The target is a bacterial winged helix-turn-helix domain-containing protein: MTKEKIGEAAGLVWEKLITKDEIGLTELPRALKLKSDIAYQALGWLAREDKIHYRTKAGKVYVSLVEKEREVAKAAH

The starting binder is a nanobody (VHH): QVQLVESGGGLVQAGGSLRLSCAASGATSTTYTATWFRQAPGKEREFVAAVSILLGLITYLPSVKGRFTISRDNAKNTVYLQMSSLKPEDTAVYYCGGLFFVSGSRPTLDYYWGQGTQVTVSS

This is the structural model for those sequences.
Amino acid sequence: MTKEKIGEAAGLVWEKLITKDEIGLTELPRALKLKSDIAYQALGWLAREDKIHYRTKAGKVYVSLVEKEREVAKAAH
Amino acid sequence: QVQLVESGGGLVQAGGSLRLSCAASGATSTTYTATWFRQAPGKEREFVAAVSILLGLITYLPSVKGRFTISRDNAKNTVYLQMSSLKPEDTAVYYCGGLFFVSGSRPTLDYYWGQGTQVTVSS
């Protein structure tokens, strides 16, 4: 486990979250074909950067990009 | 600062092929990921493909899977998108970019976007 791998995983998580309104926390590693330890450390990095939001629905945790991040992804140059 | 420059776009007949390139420069660290997005007129930018060398992962937008191949030449610090069996709906400006890990003494997550390269597929 290296910071470089966790950093790359953070980019992949960010890209996945662009394509979805939200994703289940336990579903996320499988959806990216990542080991969960790498995926959750990557989420921790994105959380520290204020890029993600967690929401609980019916006892299950979901993660999504904050609106500012969605605007970054949608902006045309 | 990382700078991204796309090239290889152009006009091609349906069923044809193009290879896009994304050259990265300016960082003291190597980038081990690459991502392509595209934006058609009047539409939002959409994800197309991504590669992570360190994680050994490649992901494609379902509608391009099997037709597009993403790859990386580490020696040239360049990423390619080989596009084949092109369709008119693939017409868009193609961008390399996204949220990148930049290694170094103080690693960061930063946004980088190229200026884009036009791909036009005629019927």

The site is mostly helical. The binder's CDR2 loop lies against target Glu4, Lys5, Glu8, Ala9 and Leu34, while CDR3 covers target Trp14, Trp45 and Lys51. Binder Thr35 hydrogen-bonds to target Glu15, and the framework touches target Ile18. Numbering is sequential along each chain and follows no antibody scheme.

All structures and binding effects here are model predictions, and experiments might show otherwise. Each mutant is made from, and compared with, the best design so far, called the parent.

## Mutant 1

With Leu54Lys and Tyr111Phe installed, the nanobody is predicted to be an inferior binder. In the parent, Leu54 in CDR2 rests against target Glu4 and Glu8, and Tyr111 in CDR3 hydrogen-bonds to target Lys51 and Glu69. Phenylalanine lacks the hydroxyl for such bonds, a possible cost, but the mutant cannot be placed reliably on the target.

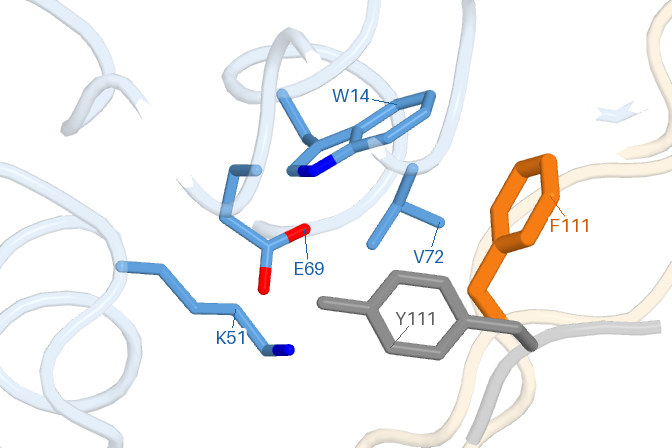
Tyr111Phe beside target Trp14, Lys51, Glu69 and Val72, with the old side chain gray, the new one orange and target residues blue. Dashes in these pictures mark polar contacts in a single prediction; some don't hold up in repeat predictions, and the text doesn't count them.

## Mutant 2

Leu55Phe with Gly98Tyr yields a binder expected to grip the target much less firmly. Leu55 in CDR2 nestles among target Lys5, Glu8, Ala9 and Leu34, while Gly98 in CDR3 grazes target Trp14. Either new ring might crowd the interface, though no dependable pose shows this.

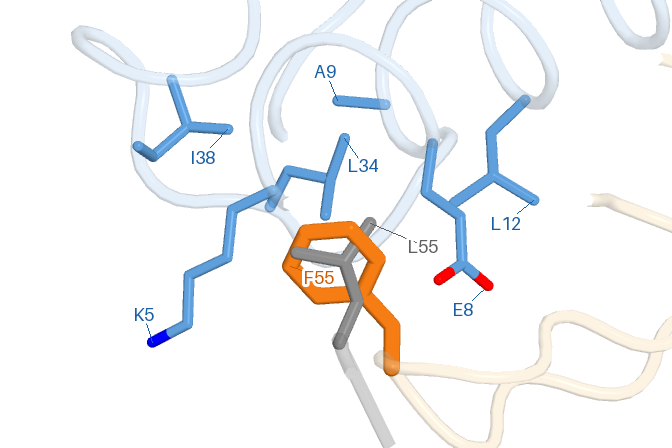
Leu55Phe near target Lys5, Glu8, Ala9 and Leu34.

## Mutant 3

Carrying Leu55Tyr and Phe101Trp, the modelled complex appears far less stable than the parent's. Phe101 in CDR3 originally lies against target Lys3, Glu4, Gly7 and Trp45. Both edits enlarge side chains already in contact, so a poor fit is plausible, but the new arrangement is uncertain.

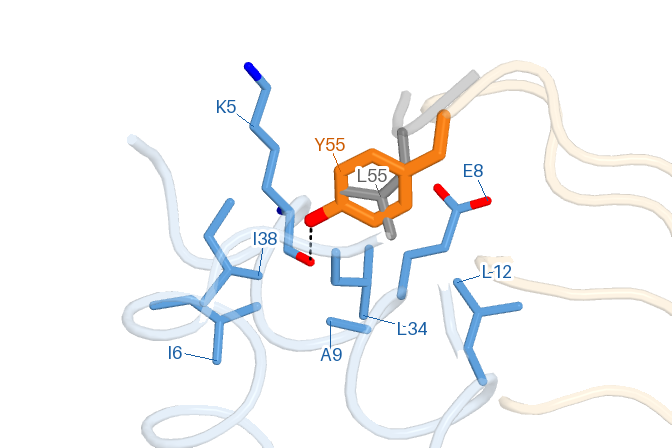
Leu55Tyr near target Lys5, Ala9, Leu12 and Leu34.

## Mutant 4

For the Leu55Tyr and Phe101Leu mutant, the interface is predicted to bind worse, again without a trustworthy pose. The loss is smaller than in mutant 3, which differs only at binder position 101. Alongside Tyr55, leucine therefore seems better tolerated there than the bulkier tryptophan.

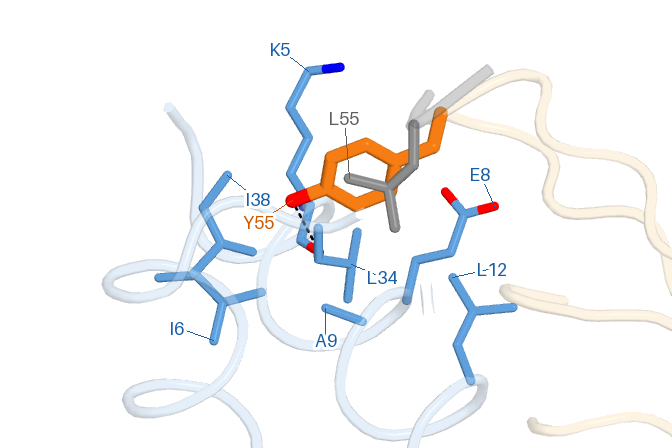
Leu55Tyr near target Glu8, Ala9, Leu34 and Ile38.

## Mutant 5

Introduced into the parent, Tyr32His, Leu54Asn and Leu99Trp produce a predicted loss in binding. Tyr32 in CDR1 only brushes target Glu8, whereas Leu99 in CDR3 sits against target Trp14 and Lys51. Tryptophan may be too large there, and asparagine offers less nonpolar surface than Leu54. The binding mode is unresolved.

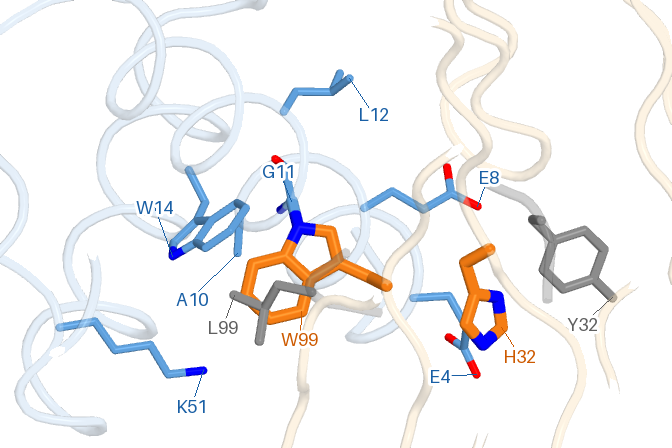
Leu99Trp and Tyr32His near target Glu8, Gly11, Trp14 and Lys51.

## Mutant 6

With Leu57Met and Leu99Pro installed, the design is expected to be a poorer binder. Leu57 in CDR2 touches target Leu34 in the parent. Methionine keeps its nonpolar character, while proline replaces the leucine facing target Trp14 and constrains the backbone. Proline seems the more disruptive, but no reliable pose confirms it.

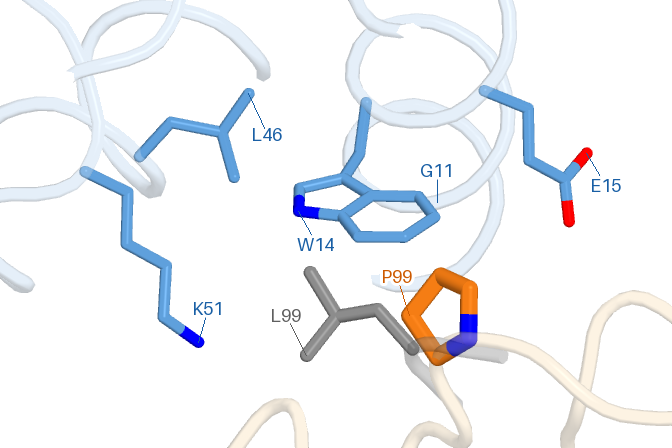
Leu99Pro near target Gly11, Trp14 and Lys51.

## Mutant 7

Tyr32Phe, Ser52Tyr and Arg106Ile yield a binder predicted to grip the target more firmly. Ser52 in CDR2 hydrogen-bonds to target Glu8; tyrosine instead lays its ring against target Glu8 and Leu12 and hydrogen-bonds to target Glu15. This pairing of burial and polar bonding plausibly helps, since binder Phe32 and Ile106 make no lasting contact, although no edit is tested alone.

Binder Glu44 loses a salt bridge to target Lys74, and binder Leu57 leaves target Leu34. All three edits pass into the new parent.

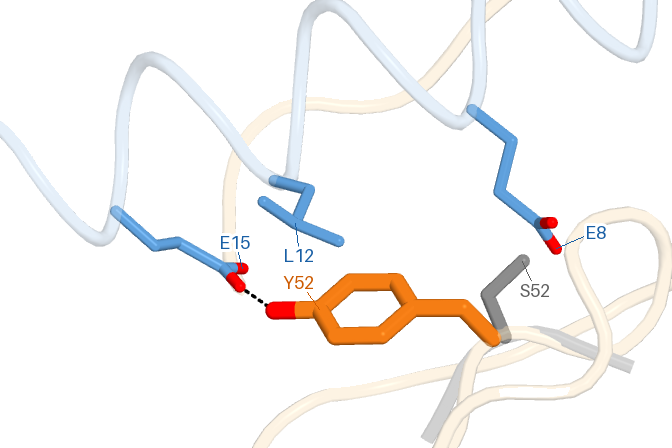
Ser52Tyr beside target Glu8, Leu12 and Glu15.

## Mutant 8

Carrying Ile53Thr, Pro107Phe and Asp110Arg, the complex appears less stable in the model. Binder position 53 keeps its backbone hydrogen bond to target Glu8, and position 110 holds no contact before or after. In CDR3, Phe107 adds target Lys3 to proline's contact with target Trp45. The binder shifts, and its Tyr111 trades target Val72 for Glu15. These contacts do not clearly explain the loss.

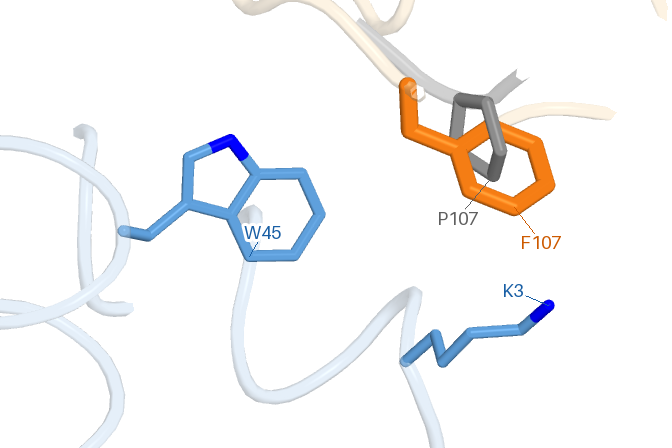
Pro107Phe beside target Lys3 and Trp45.

## Mutant 9

For the Thr33Ser and Pro107Phe mutant, the interface is computed to bind worse. Ser33 in CDR1 hydrogen-bonds to target Glu8, which threonine only skims, and Phe107 reaches target Lys3, Glu4 and Trp45. However, binder Leu99 loses target Trp14 and binder Tyr111 loses target Val72. Local gains may come at the expense of packing elsewhere.

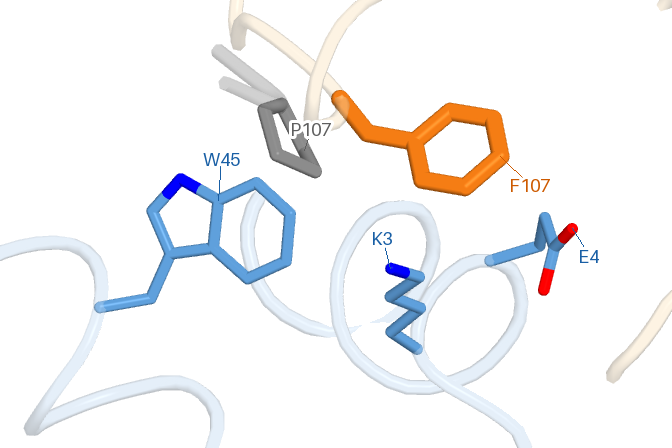
Pro107Phe beside target Lys3, Glu4 and Trp45.

## Mutant 10

Introduced into the parent, Ile53Thr and Thr108Ser produce a predicted gain in binding. Thr53 in CDR2 gives up the backbone bond to target Glu8, and Ser108 in CDR3 keeps only a faint touch on target Glu49, so the benefit is probably indirect.

The binder shifts: its Arg72 forms a salt bridge with target Glu8, and its Leu99 settles onto target Ala10 and Gly11, small residues that allow close approach. Binder Phe101 leaves target Glu4 and Gly7, and binder Leu109 leaves target Ala10. Both edits are carried forward.

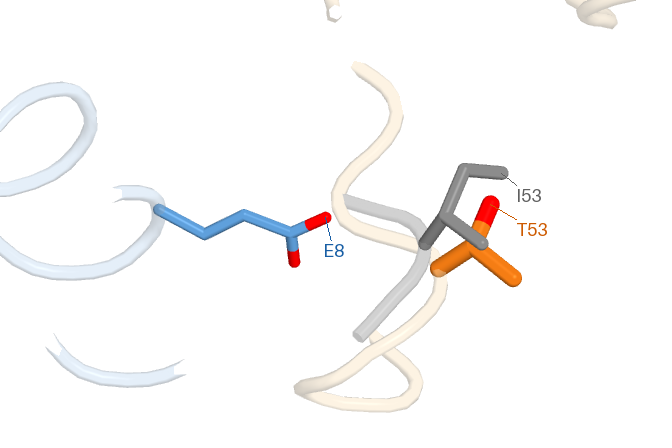
Ile53Thr beside target Glu8.

## Mutant 11

With Thr33Ser, Pro107Phe and Asp110Arg installed, the nanobody is predicted to be a far inferior binder. Ser33 gains contact with target Glu8, and Phe107 with target Lys3 and Trp45. Arg110 in CDR3 forfeits the salt bridge that aspartate now makes with target Lys51. That may cost something, but the contacts leave so large a drop unexplained.

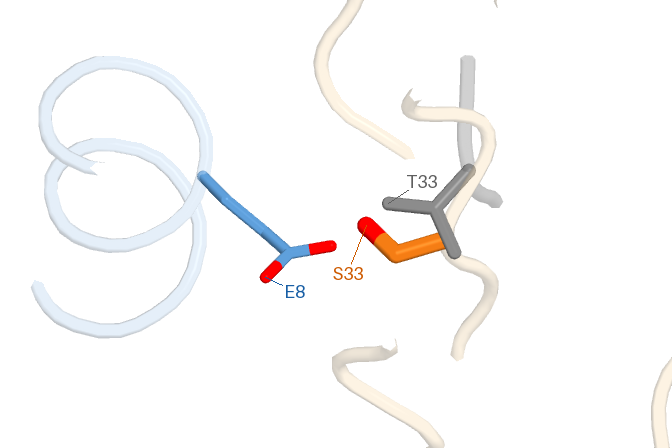
Thr33Ser beside target Glu8.

## Mutant 12

Tyr52His, Leu99Phe and Leu109Met yield a binder expected to hold the target much less firmly. Histidine may be too short to replace Tyr52's bond to target Glu15, and phenylalanine too broad against target Ala10 and Gly11. Leu109 in CDR3 originally leans on target Trp45 and Glu49. The mutant's placement is too uncertain to separate these effects.

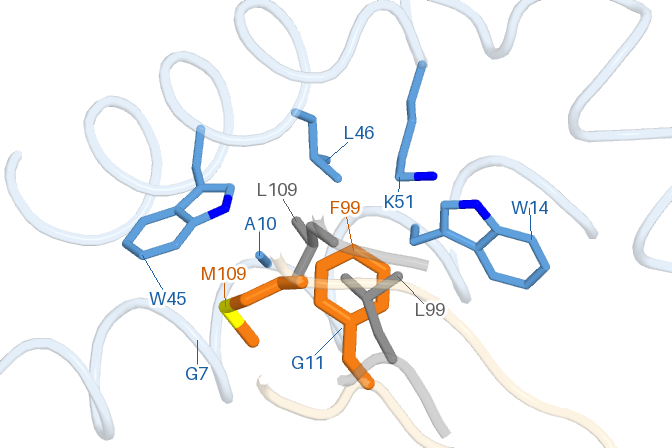
Leu99Phe and Leu109Met near target Ala10, Gly11, Trp14 and Trp45.

## Mutant 13

Carrying Thr53Gly, Leu55Val and Leu99Phe, the predicted complex appears far less stable. Valine has less reach than Leu55 toward target Ala9 and Leu34, glycine may loosen CDR2, and phenylalanine again replaces the leucine on target Ala10, Gly11 and Trp14. No convincing pose emerges to test these explanations.

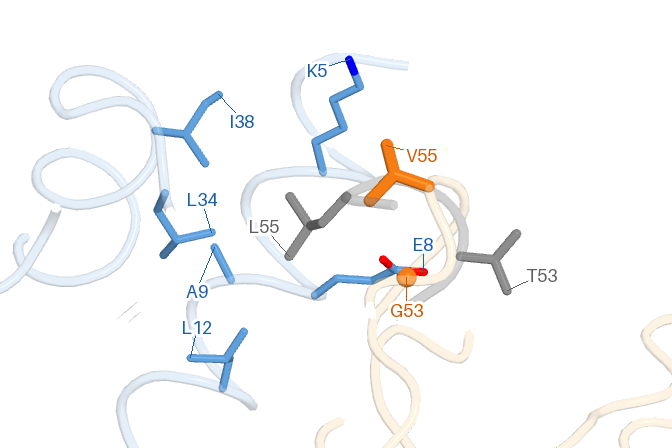
Leu55Val and Thr53Gly, laid onto the parent's pose, near target Lys5, Glu8, Ala9 and Leu34.

## Mutant 14

For the Thr33Ser and Pro107Phe mutant of the current parent, the interface is predicted to bind much worse. Ser33 gains a hydrogen bond to target Glu8, but binder Arg72 loses its salt bridge there, and Phe107 merely grazes the target. Mutant 11 thus does not need Asp110Arg to account for its large loss.

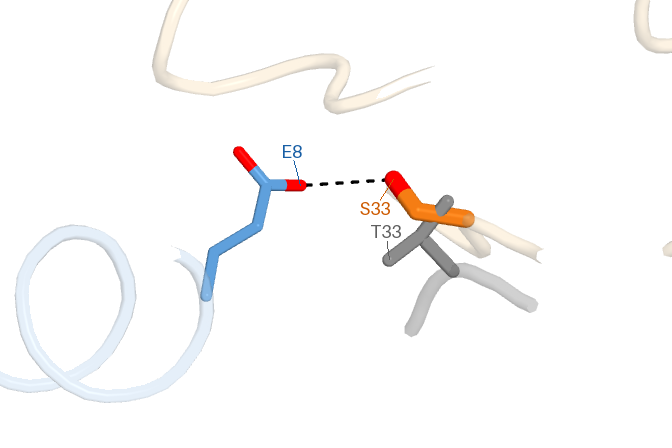
Thr33Ser beside target Glu8.

## Mutant 15

Introduced into the parent, Leu99Ile, Leu109Phe and Tyr111His produce a large computed loss in binding. The binder adopts a different pose. Ile99 keeps target Trp14 but loses Ala10 and Gly11, which Phe109 now covers after leaving target Trp45 and Glu49. His111 hydrogen-bonds to target Glu69 in place of Glu15. The parent's arrangement apparently suits this surface better.

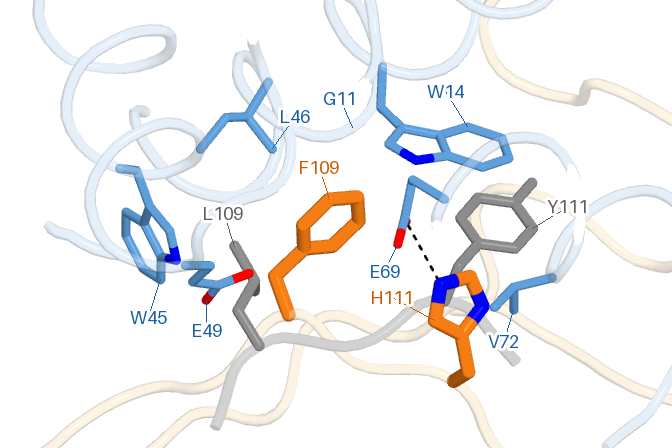
Leu109Phe and Tyr111His near target Gly11, Trp14, Trp45 and Glu69.

## Mutant 16

With Gly97Arg and Tyr111Thr installed, the design is expected to be a much poorer binder. Arg97 in CDR3 reaches target Trp14 and forms a salt bridge with target Glu15, but the short Thr111 loses tyrosine's hold on both. Binder Phe37, Arg72 and Leu99 also lose contacts. The new charge pair seems insufficient compensation.

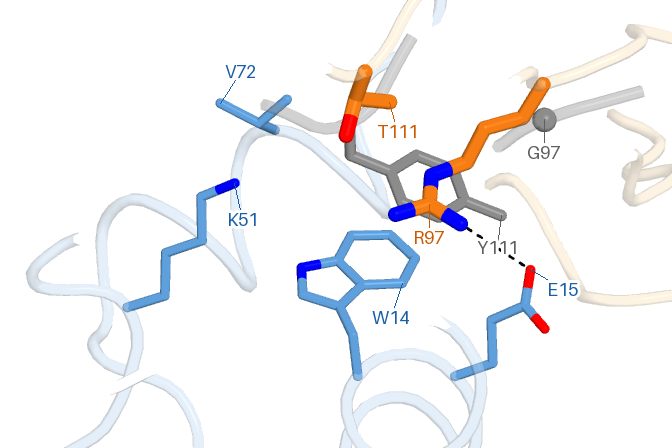
Tyr111Thr and Gly97Arg near target Trp14 and Glu15.

## Mutant 17

Thr31Gln with Asp110Arg yields a binder predicted to grip the target far more firmly. Gln31 in CDR1 loses threonine's slight contact with target Glu4 and Glu8, and Arg110 only brushes target Lys51. That salt bridge disappears, as does binder Arg72's with target Glu8.

Meanwhile, binder Phe32 comes to rest on target Gly7 and Trp45. An aromatic ring suits the flat patch beside a glycine and a tryptophan, so this indirect change may explain the gain. Both edits join the parent.

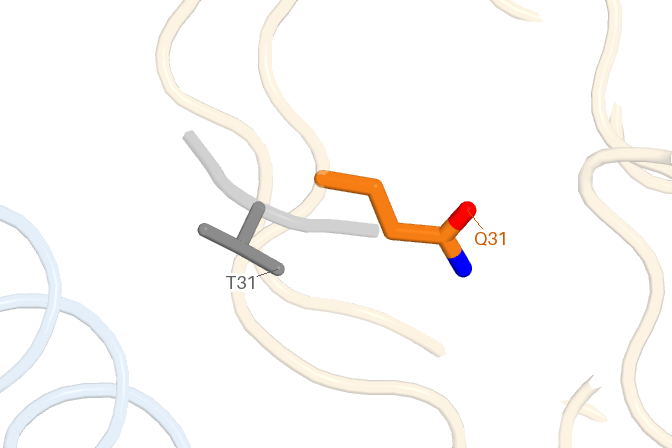
Thr31Gln, with the old binder laid onto the new pose and no target residue close enough to draw.

## Mutant 18

Carrying Leu54Arg, Pro107Lys and Leu109Tyr, the modelled complex appears far less stable. The binder shifts, and Arg54 abandons target Glu4, Lys5 and Glu8 for Leu12 and Glu15. Tyr109 leaves target Trp45 and hydrogen-bonds to the backbone of target Gly7 and Gly11, while Lys107 stays peripheral. Binder Phe32 loses target Glu4 and Trp45, suggesting that the new bonds displace more valuable packing.

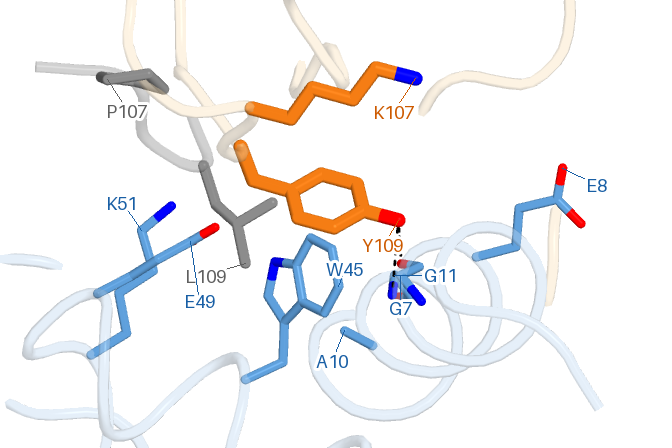
Leu109Tyr and Pro107Lys near target Gly7, Gly11, Trp45 and Glu49.

## Mutant 19

For the Thr33Lys and Tyr111Leu mutant, the interface is predicted to bind much worse. In the parent, Thr33 fits against target Glu8 and Gly11, Tyr111 covers target Trp14, and both hydrogen-bond to target Glu15. Lysine may be too long despite its complementary charge, and leucine's side chain cannot hydrogen-bond. The new contacts remain undetermined.

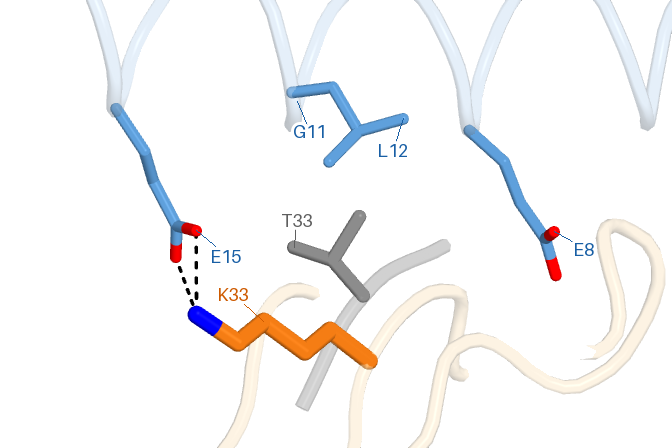
Thr33Lys near target Glu8, Gly11, Leu12 and Glu15.

## What the target asks of a binder

The best design is mutant 17, which has a confidently modelled interface and is predicted to bind far better than the start. It carries Thr31Gln, Tyr32Phe, Ser52Tyr, Ile53Thr, Arg106Ile, Thr108Ser and Asp110Arg.

Its sequence is: QVQLVESGGGLVQAGGSLRLSCAASGATSTQFTATWFRQAPGKEREFVAAVYTLLGLITYLPSVKGRFTISRDNAKNTVYLQMSSLKPEDTAVYYCGGLFFVSGSIPSLRYYWGQGTQVTVSS

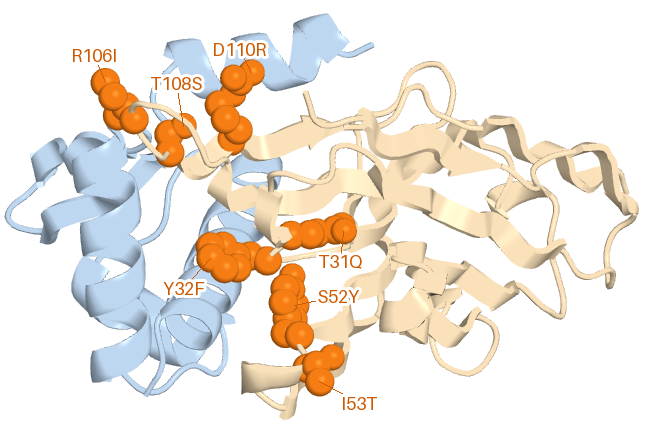
The final complex, with the target pale blue, the binder pale orange and side chains that differ from the start as orange spheres.

The predictions favor hydroxyl-bearing side chains around target Glu15, supplied by binder Thr33, Thr35, Tyr52 and Tyr111. The tyrosines also provide packing, Tyr52 on target Leu12 and Tyr111 on target Trp14. Target Glu8 takes hydrogen bonds from the backbone of binder residues 53 to 55.

Around these bonds, the models favor closely fitted nonpolar groups: binder Leu54 and Leu55 along target Glu4 to Ala9, Leu99 over target Ala10 and Gly11, and Phe32, Phe101 and Leu109 around target Trp45. Framework Phe37 covers target Ile18, and framework Trp113 meets target Trp14, Ala73 and Ala76.

The predictions disfavor replacing binder Leu54, Leu55, Leu99, Leu109 or Tyr111, or introducing Phe107, although these changes always come with other edits. Extra contacts or salt bridges are not enough in themselves. The favored designs keep the hydrogen bonds to target Glu15 together with the packing that surrounds them.